Student: The target is a hemerythrin-like domain-containing protein from Magnetococcus.

Target sequence: MNLTMVELGVPFMDAQHQAFVDRLTELADKPEAELLAAFPTLVSELESHFAQEEELMASCGFGAIGEHTGEHKRLLSECAMLSRFAKRGGAPAIIRFMQSELPRWFHTHLETMDAALAVHAQR

Starting minibinder: MSVREELLEFLRKVFKVRRKVLKLLSSSGSGSRKAERLLRIVKYAIAVARSARSDKDVDPERTVEVLRRMMKNIRRWLSELEESERRD

Predicted structure:
Amino acid sequence: MNLTMVELGVPFMDAQHQAFVDRLTELADKPEAELLAAFPTLVSELESHFAQEEELMASCGFGAIGEHTGEHKRLLSECAMLSRFAKRGGAPAIIRFMQSELPRWFHTHLETMDAALAVHAQR
Amino acid sequence: MSVREELLEFLRKVFKVRRKVLKLLSSSGSGSRKAERLLRIVKYAIAVARSARSDKDVDPERTVEVLRRMMKNIRRWLSELEESERRD
Repeated sequence: MNLTMVELGVPFMDAQHQAFVDRLTELADKPEAELLAAFPTLVSELESHFAQEEELMASCGFGAIGEHTGEHKRLLSECAMLSRFAKRGGAPAIIRFMQSELPRWFHTHLETMDAALAVHAQR
Repeated sequence: MSVREELLEFLRKVFKVRRKVLKLLSSSGSGSRKAERLLRIVKYAIAVARSARSDKDVDPERTVEVLRRMMKNIRRWLSELEESERRD
């Protein structure tokens, strides 16, 4: 796993982004059963993180809040769909998501949307 | 070049990219998740640039630097999508 941490200068974002990267890095070499067991907690962490970013956007009057929030909603909707399929043979899709799609999504989101939010939040 | 002029130049460039992404979406049908996400990132960049032009509390110089980095990524992703379409 080659996820690169980007520090944005907003303490809670940097701390939570680093914790998330560390978590994905730790999980990269774990058995699939451990990945599956970790998936609900990972989703809960994303929900909490996104809620805090959305609160920040609202408090600072961020002009692209709709677009940013939309990306959060799309990712969480995918997580919810995967969670519904976990007991019905959906484990391979969850594994691929956690090992490939989510790290890539997160890196792109950090470098684009979170970077712009961080600049706006810091005066 | 002033920060206002840089924001306008960014908007001109990103609108050109938006047209290219829309053309790719119309030619490839409904199956291009990567093109759809790129369009959303492009729309986000437009919203940020417009906000920076009008909001005096935004640091416009730092915003322009973020927008430049976004444009480099957007152009790279667009080039990858255009290459994929040529193979098809």

All structures here are generated by a model, and the effects on binding are computed from them rather than measured.

Round 1 makes R37Q in the binder's helix 2 and R62H in helix 3. What happens?

Tutor: The pair is predicted to be neutral, so the starting design remains the baseline. R37 only grazes target W105, and Q37 lies just as loosely near target E71, W105 and T108. H62 rests against target V119, as R62 does.

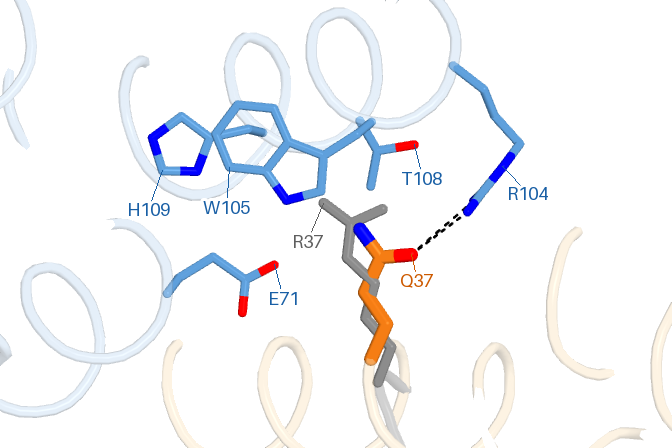
R37Q near target E71, W105 and T108, with the old side chain gray, the new one orange and target residues blue. These views use one predicted model apiece and draw its polar contacts as dashes; some don't hold up in repeat predictions, and the text doesn't count them.

Student: Round 2 tries R37K with Y44R, both in helix 2.

Tutor: This ranks far worse and is dropped. Y44 lies against target F62, A64, E67, H68, M113 and A116, hydrogen bonding to H68 and the backbone of M113. The variant has no reliable placement on the target. A long, charged arginine may suit that partly nonpolar patch poorly, but R37K could contribute too.

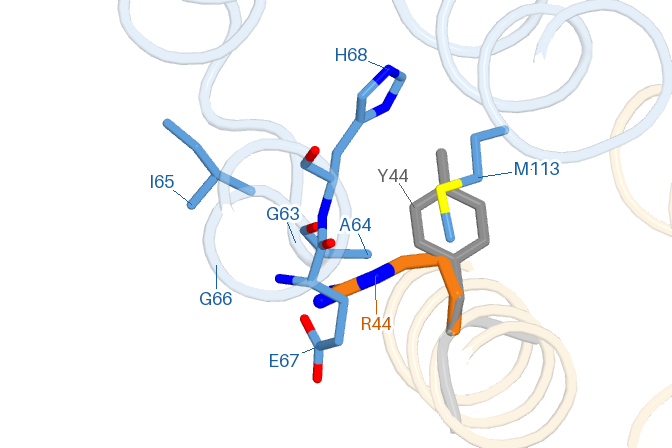
Y44R, laid onto the earlier design's pose, near target A64, E67, H68 and M113.

Student: What about round 3, R33M in helix 2 and D57E in the following loop?

Tutor: The calculation has no preference, and the baseline stands. M33 gives up a faint contact with target E78. The longer E57 settles against target R123 and adds a hydrogen bond involving the backbone, with no net gain for the pair.

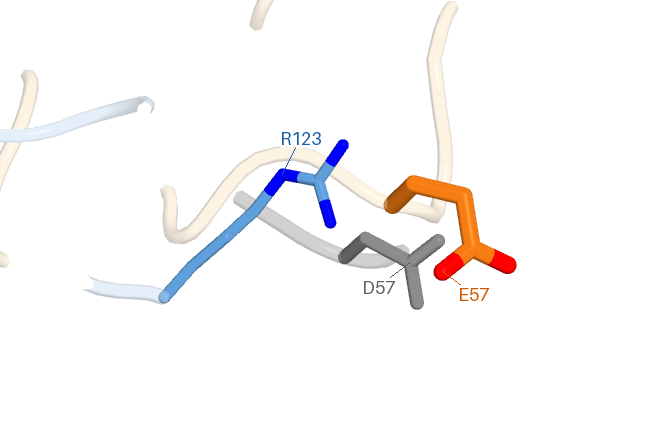
D57E beside target R123.

Student: Round 4 combines R37F and R40K in helix 2.

Tutor: They are predicted to be deleterious and are not kept. R40 lies against target E71 and R74, forming a salt bridge with E71 despite the like charge of R74. Lysine keeps the charge with less reach, while phenylalanine puts a nonpolar ring at 37. The model cannot place this variant with confidence, so the cause is unclear.

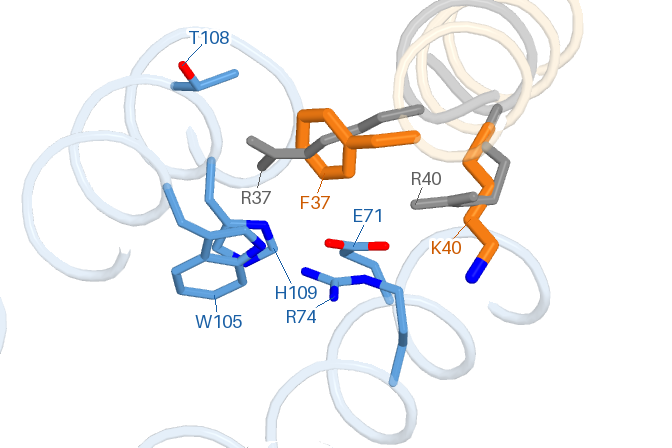
R40K and R37F near target E71, R74, W105 and T108.

Student: Round 5 makes a single change in helix 2, A47L.

Tutor: It ranks about level, so alanine stays. A47 touches target A64, whereas leucine reaches target E67 instead, apparently an even exchange.

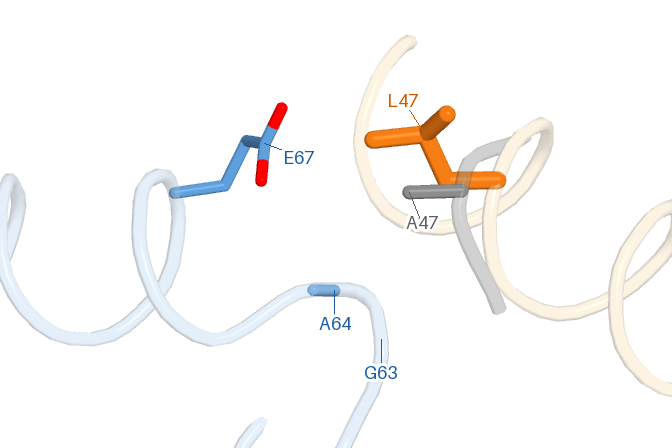
A47L near target A64 and E67.

Student: And R33P in round 6?

Tutor: By the model, this is about as likely to bind as the baseline, which stays. The marginal contact with target E78 disappears, as it does with methionine. Proline usually strains a helix, but no penalty shows here.

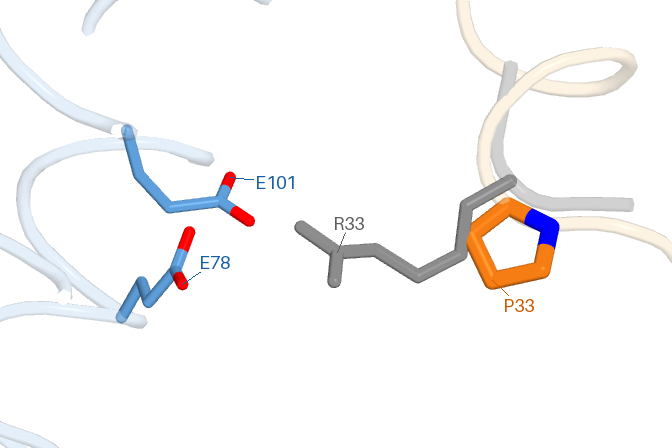
R33P near target E78 and E101.

Student: Round 7 changes helix 3 with V66M and M70H.

Tutor: The calculation disfavors the pair, and it is discarded. V66 nestles against target A115, A116 and V119, while M70 touches target T112. A longer residue at 66 might crowd that nonpolar surface, or histidine might fit poorly at 70. Without a dependable modelled complex, those remain guesses.

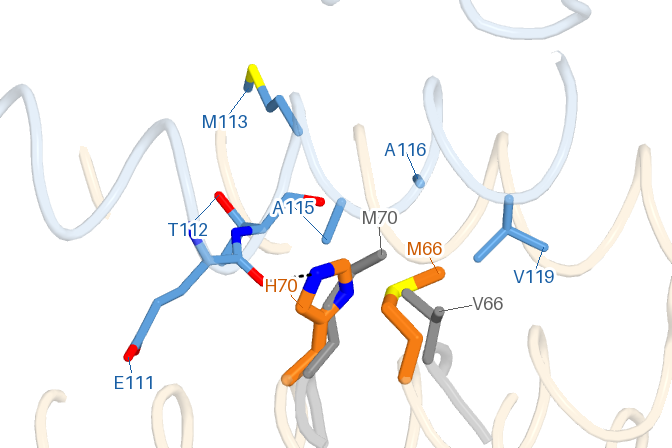
V66M and M70H near target T112, A115, A116 and V119.

Student: Round 8 pairs K43R with Y44H in helix 2.

Tutor: This ranks far better and becomes the baseline. R43 merely brushes target E67, as K43 does. H44 retains contact with target A64, E67 and M113, but loses tyrosine's hydrogen bonds and its packing on target F62, H68 and A116. Those losses do not explain the gain. A smaller ring may let the helix sit more comfortably, though neither change is tested alone.

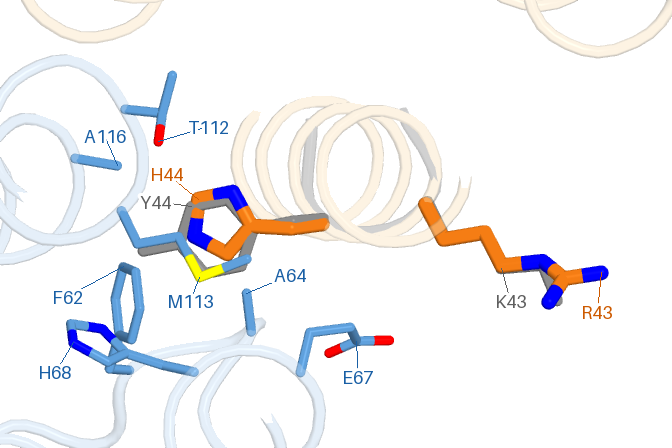
Y44H and K43R near target A64, E67, H68 and M113.

Student: How does A45F, also in helix 2, fare in round 9?

Tutor: It is predicted to be beneficial and is carried forward. A45 has no consistent contact, whereas the phenylalanine ring reaches target T112 and A116, plausibly filling a gap over these small side chains. Its neighbors adjust: binder M70 gains target E111, V48 loses target A116, and V66 loses target A115.

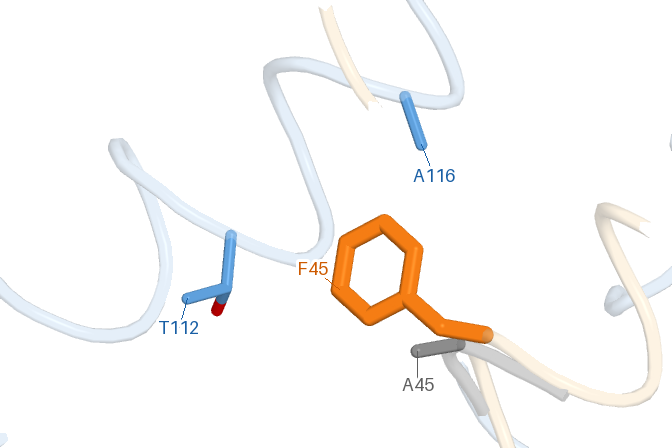
A45F beside target T112 and A116.

Student: Round 10 brings V48T and S51N, farther along helix 2.

Tutor: The variant is much less likely to bind, by the model, and is set aside. In the baseline, V48 leans on target F62 and S51 skims target G63. Threonine would put a hydroxyl near an aromatic ring, which may be costly. However, the variant's position on the target is uncertain, and S51N may share the blame.

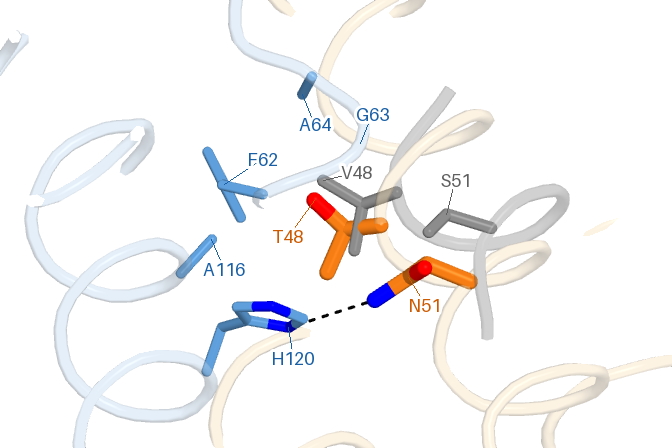
V48T and S51N near target F62 and G63.

Student: Round 11 makes F45A together with R62E.

Tutor: That ranks worse, so F45 and R62 stay. Alanine gives up the packing on target T112 and A116, and the shifts at binder V66 and M70 reverse. R62 only grazes target V119 and Q122, and E62 only V119. Losing the ring fits round 9, although the charge reversal could also matter.

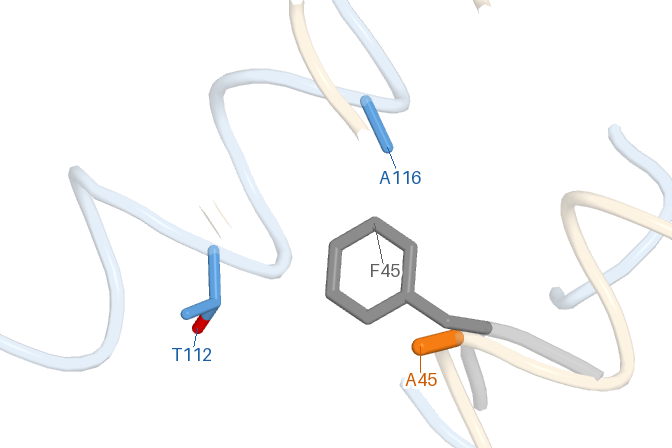
F45A beside target T112 and A116.

Student: In round 12, what comes of F45M with D57E?

Tutor: They are disfavored by the calculation, leaving the baseline unchanged. Methionine is nonpolar but flexible, and makes no lasting contact where F45 meets target T112 and A116. E57 gains a salt bridge and a backbone hydrogen bond with target R123. Since D57E is part of a neutral pair in round 3, the missing ring is the likelier cause.

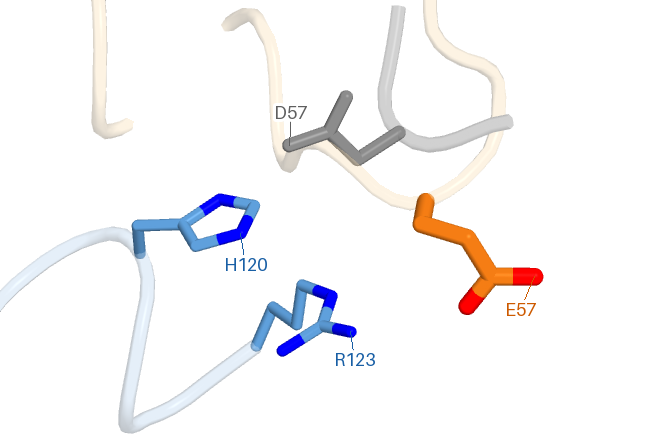
D57E near target H120 and R123.

Student: Round 13 tries A47I and V48Y.

Tutor: The model predicts a deleterious effect, and neither is kept. I47 adds target E67 to its contact with A64, Y48 adds target A116 to F62, and binder R62 closes onto target V119. The contacts do not account for the decline, but they show that more packing need not rank better.

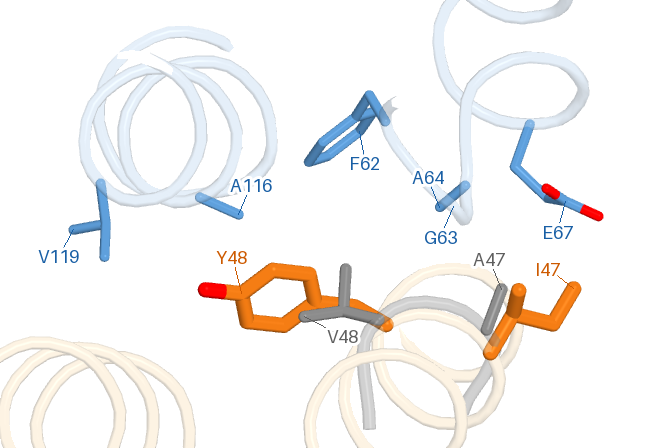
V48Y and A47I near target F62, A64, E67 and A116.

Student: Round 14 combines R37K and R62H.

Tutor: This is strongly disfavored by the calculation and is dropped. In the current baseline, R37 lies against target W105 and T108, while K37 keeps only T108. Position 62 stays marginal near target V119. Arginine's flat, charged end suits a tryptophan ring, so losing that contact may matter. Q37 with H62 is neutral in round 1, but there R37 has little contact to lose.

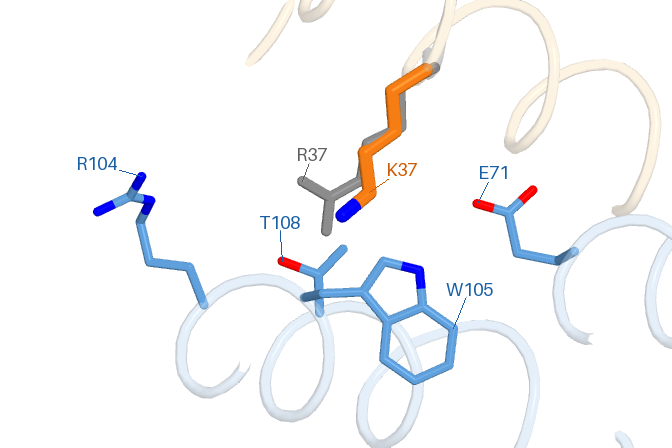
R37K near target E71, W105 and T108.

Student: What does round 15, R40Q with V48Y, do?

Tutor: It ranks far worse, and the baseline holds. Q40 replaces the repulsion from target R74 with a hydrogen bond, but forfeits the salt bridge to target E71. Y48 keeps target F62 and hydrogen bonds to target H120. Elsewhere, binder R33 gains a salt bridge to target E101 and H44 gains target F62 and H68, while F45 loses target T112 and A116, and M70 loses target E111. Either change could drive this rearrangement.

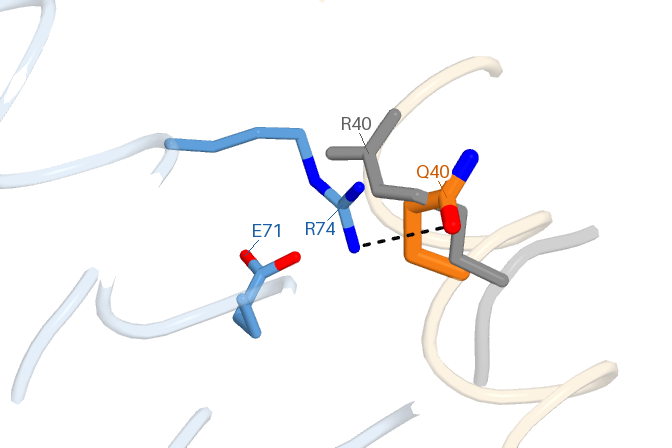
R40Q beside target E71 and R74.

Student: Round 16 makes S51Q in helix 2 and M70S in helix 3.

Tutor: The pair is favored by the calculation and joins the baseline. Where serine hardly reaches target G63, the longer glutamine hydrogen bonds to the backbone of target G61 and G63, in a loop. S70 abandons methionine's contacts with target E111 and T112. The new bonds are a plausible source of the gain, but removing bulk at 70 could help too.

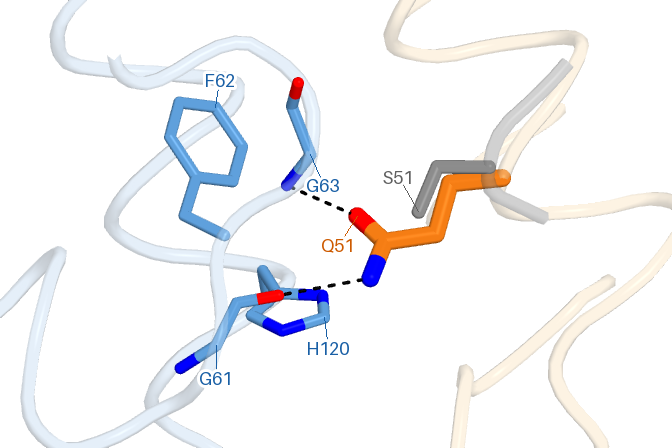
S51Q near target G61, F62 and G63.

Student: Round 17 tries R40Y, along with V58T in the binder's loop.

Tutor: They are predicted to be strongly deleterious and are not adopted. Y40 touches target G70, losing the E71 salt bridge and the packing on E71 and R74. Position 58 trades a faint contact with target H120 for one with R123. Binder D55 gains a salt bridge to R123 and H44 meets target H68, but R37 approaches the like charge of target R74 and V66 loses target V119. As in round 15, the lost E71 bridge is a reasonable suspect.

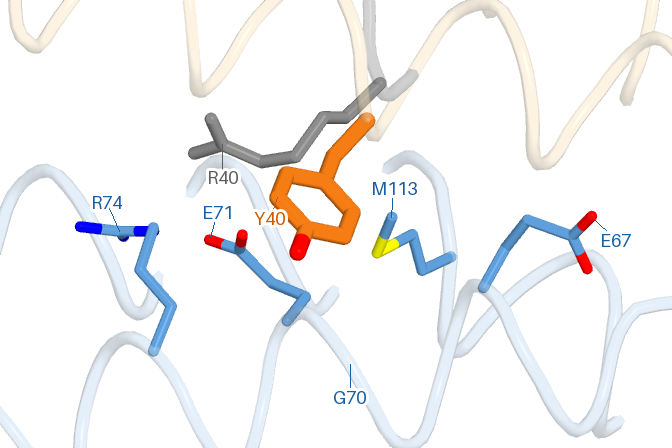
R40Y near target G70, E71 and R74.

Student: Which design comes out best overall?

Tutor: The one from round 16, carrying K43R, Y44H, A45F, S51Q and M70S. It ranks far better than the start, and its predicted interface is confident.

Final sequence: MSVREELLEFLRKVFKVRRKVLKLLSSSGSGSRKAERLLRIVRHFIAVARQARSDKDVDPERTVEVLRRSMKNIRRWLSELEESERRD

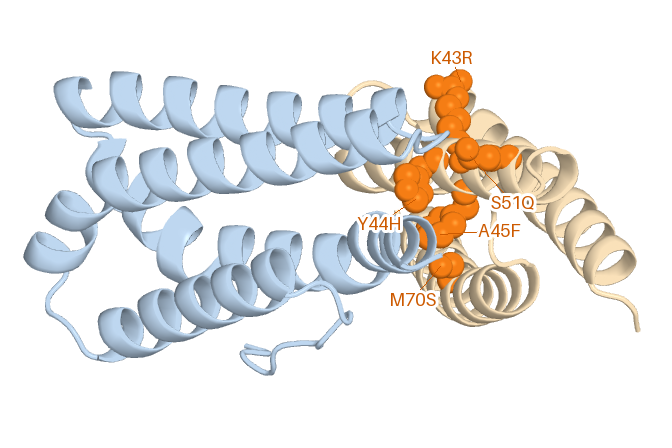
The final complex, with the target pale blue, the binder pale orange and side chains that differ from the start as orange spheres.

Student: So what does this target want from a binder?

Tutor: The predictions favor a nonpolar center with polar contacts on either side. Binder I41, F45, V48, V66 and W77 together cover target F62, T108, T112, A116 and V119. Phenylalanine at 45 has the clearest support, since it helps on its own, while variants with alanine or methionine there rank worse. Beside it, the calculation favors the compact H44, introduced with R43, against target A64, E67 and M113.

On one side, it favors arginines at 37 and 40. In the final model both form salt bridges with target E71, and R37 also packs on target W105 and T108 and hydrogen bonds to the W105 backbone. On the other side, it favors Q51, introduced with S70, reaching the backbone of the target's glycine loop. Positions 33 and 47 tolerate the single changes tried, and extra contact with target R123 brings no evident benefit.

The predictions argue against replacing R40, or putting lysine at 37, arginine at 44, threonine or tyrosine at 48, or methionine at 66 with histidine at 70. Those warnings all come from paired changes, so the blame on any single residue is provisional.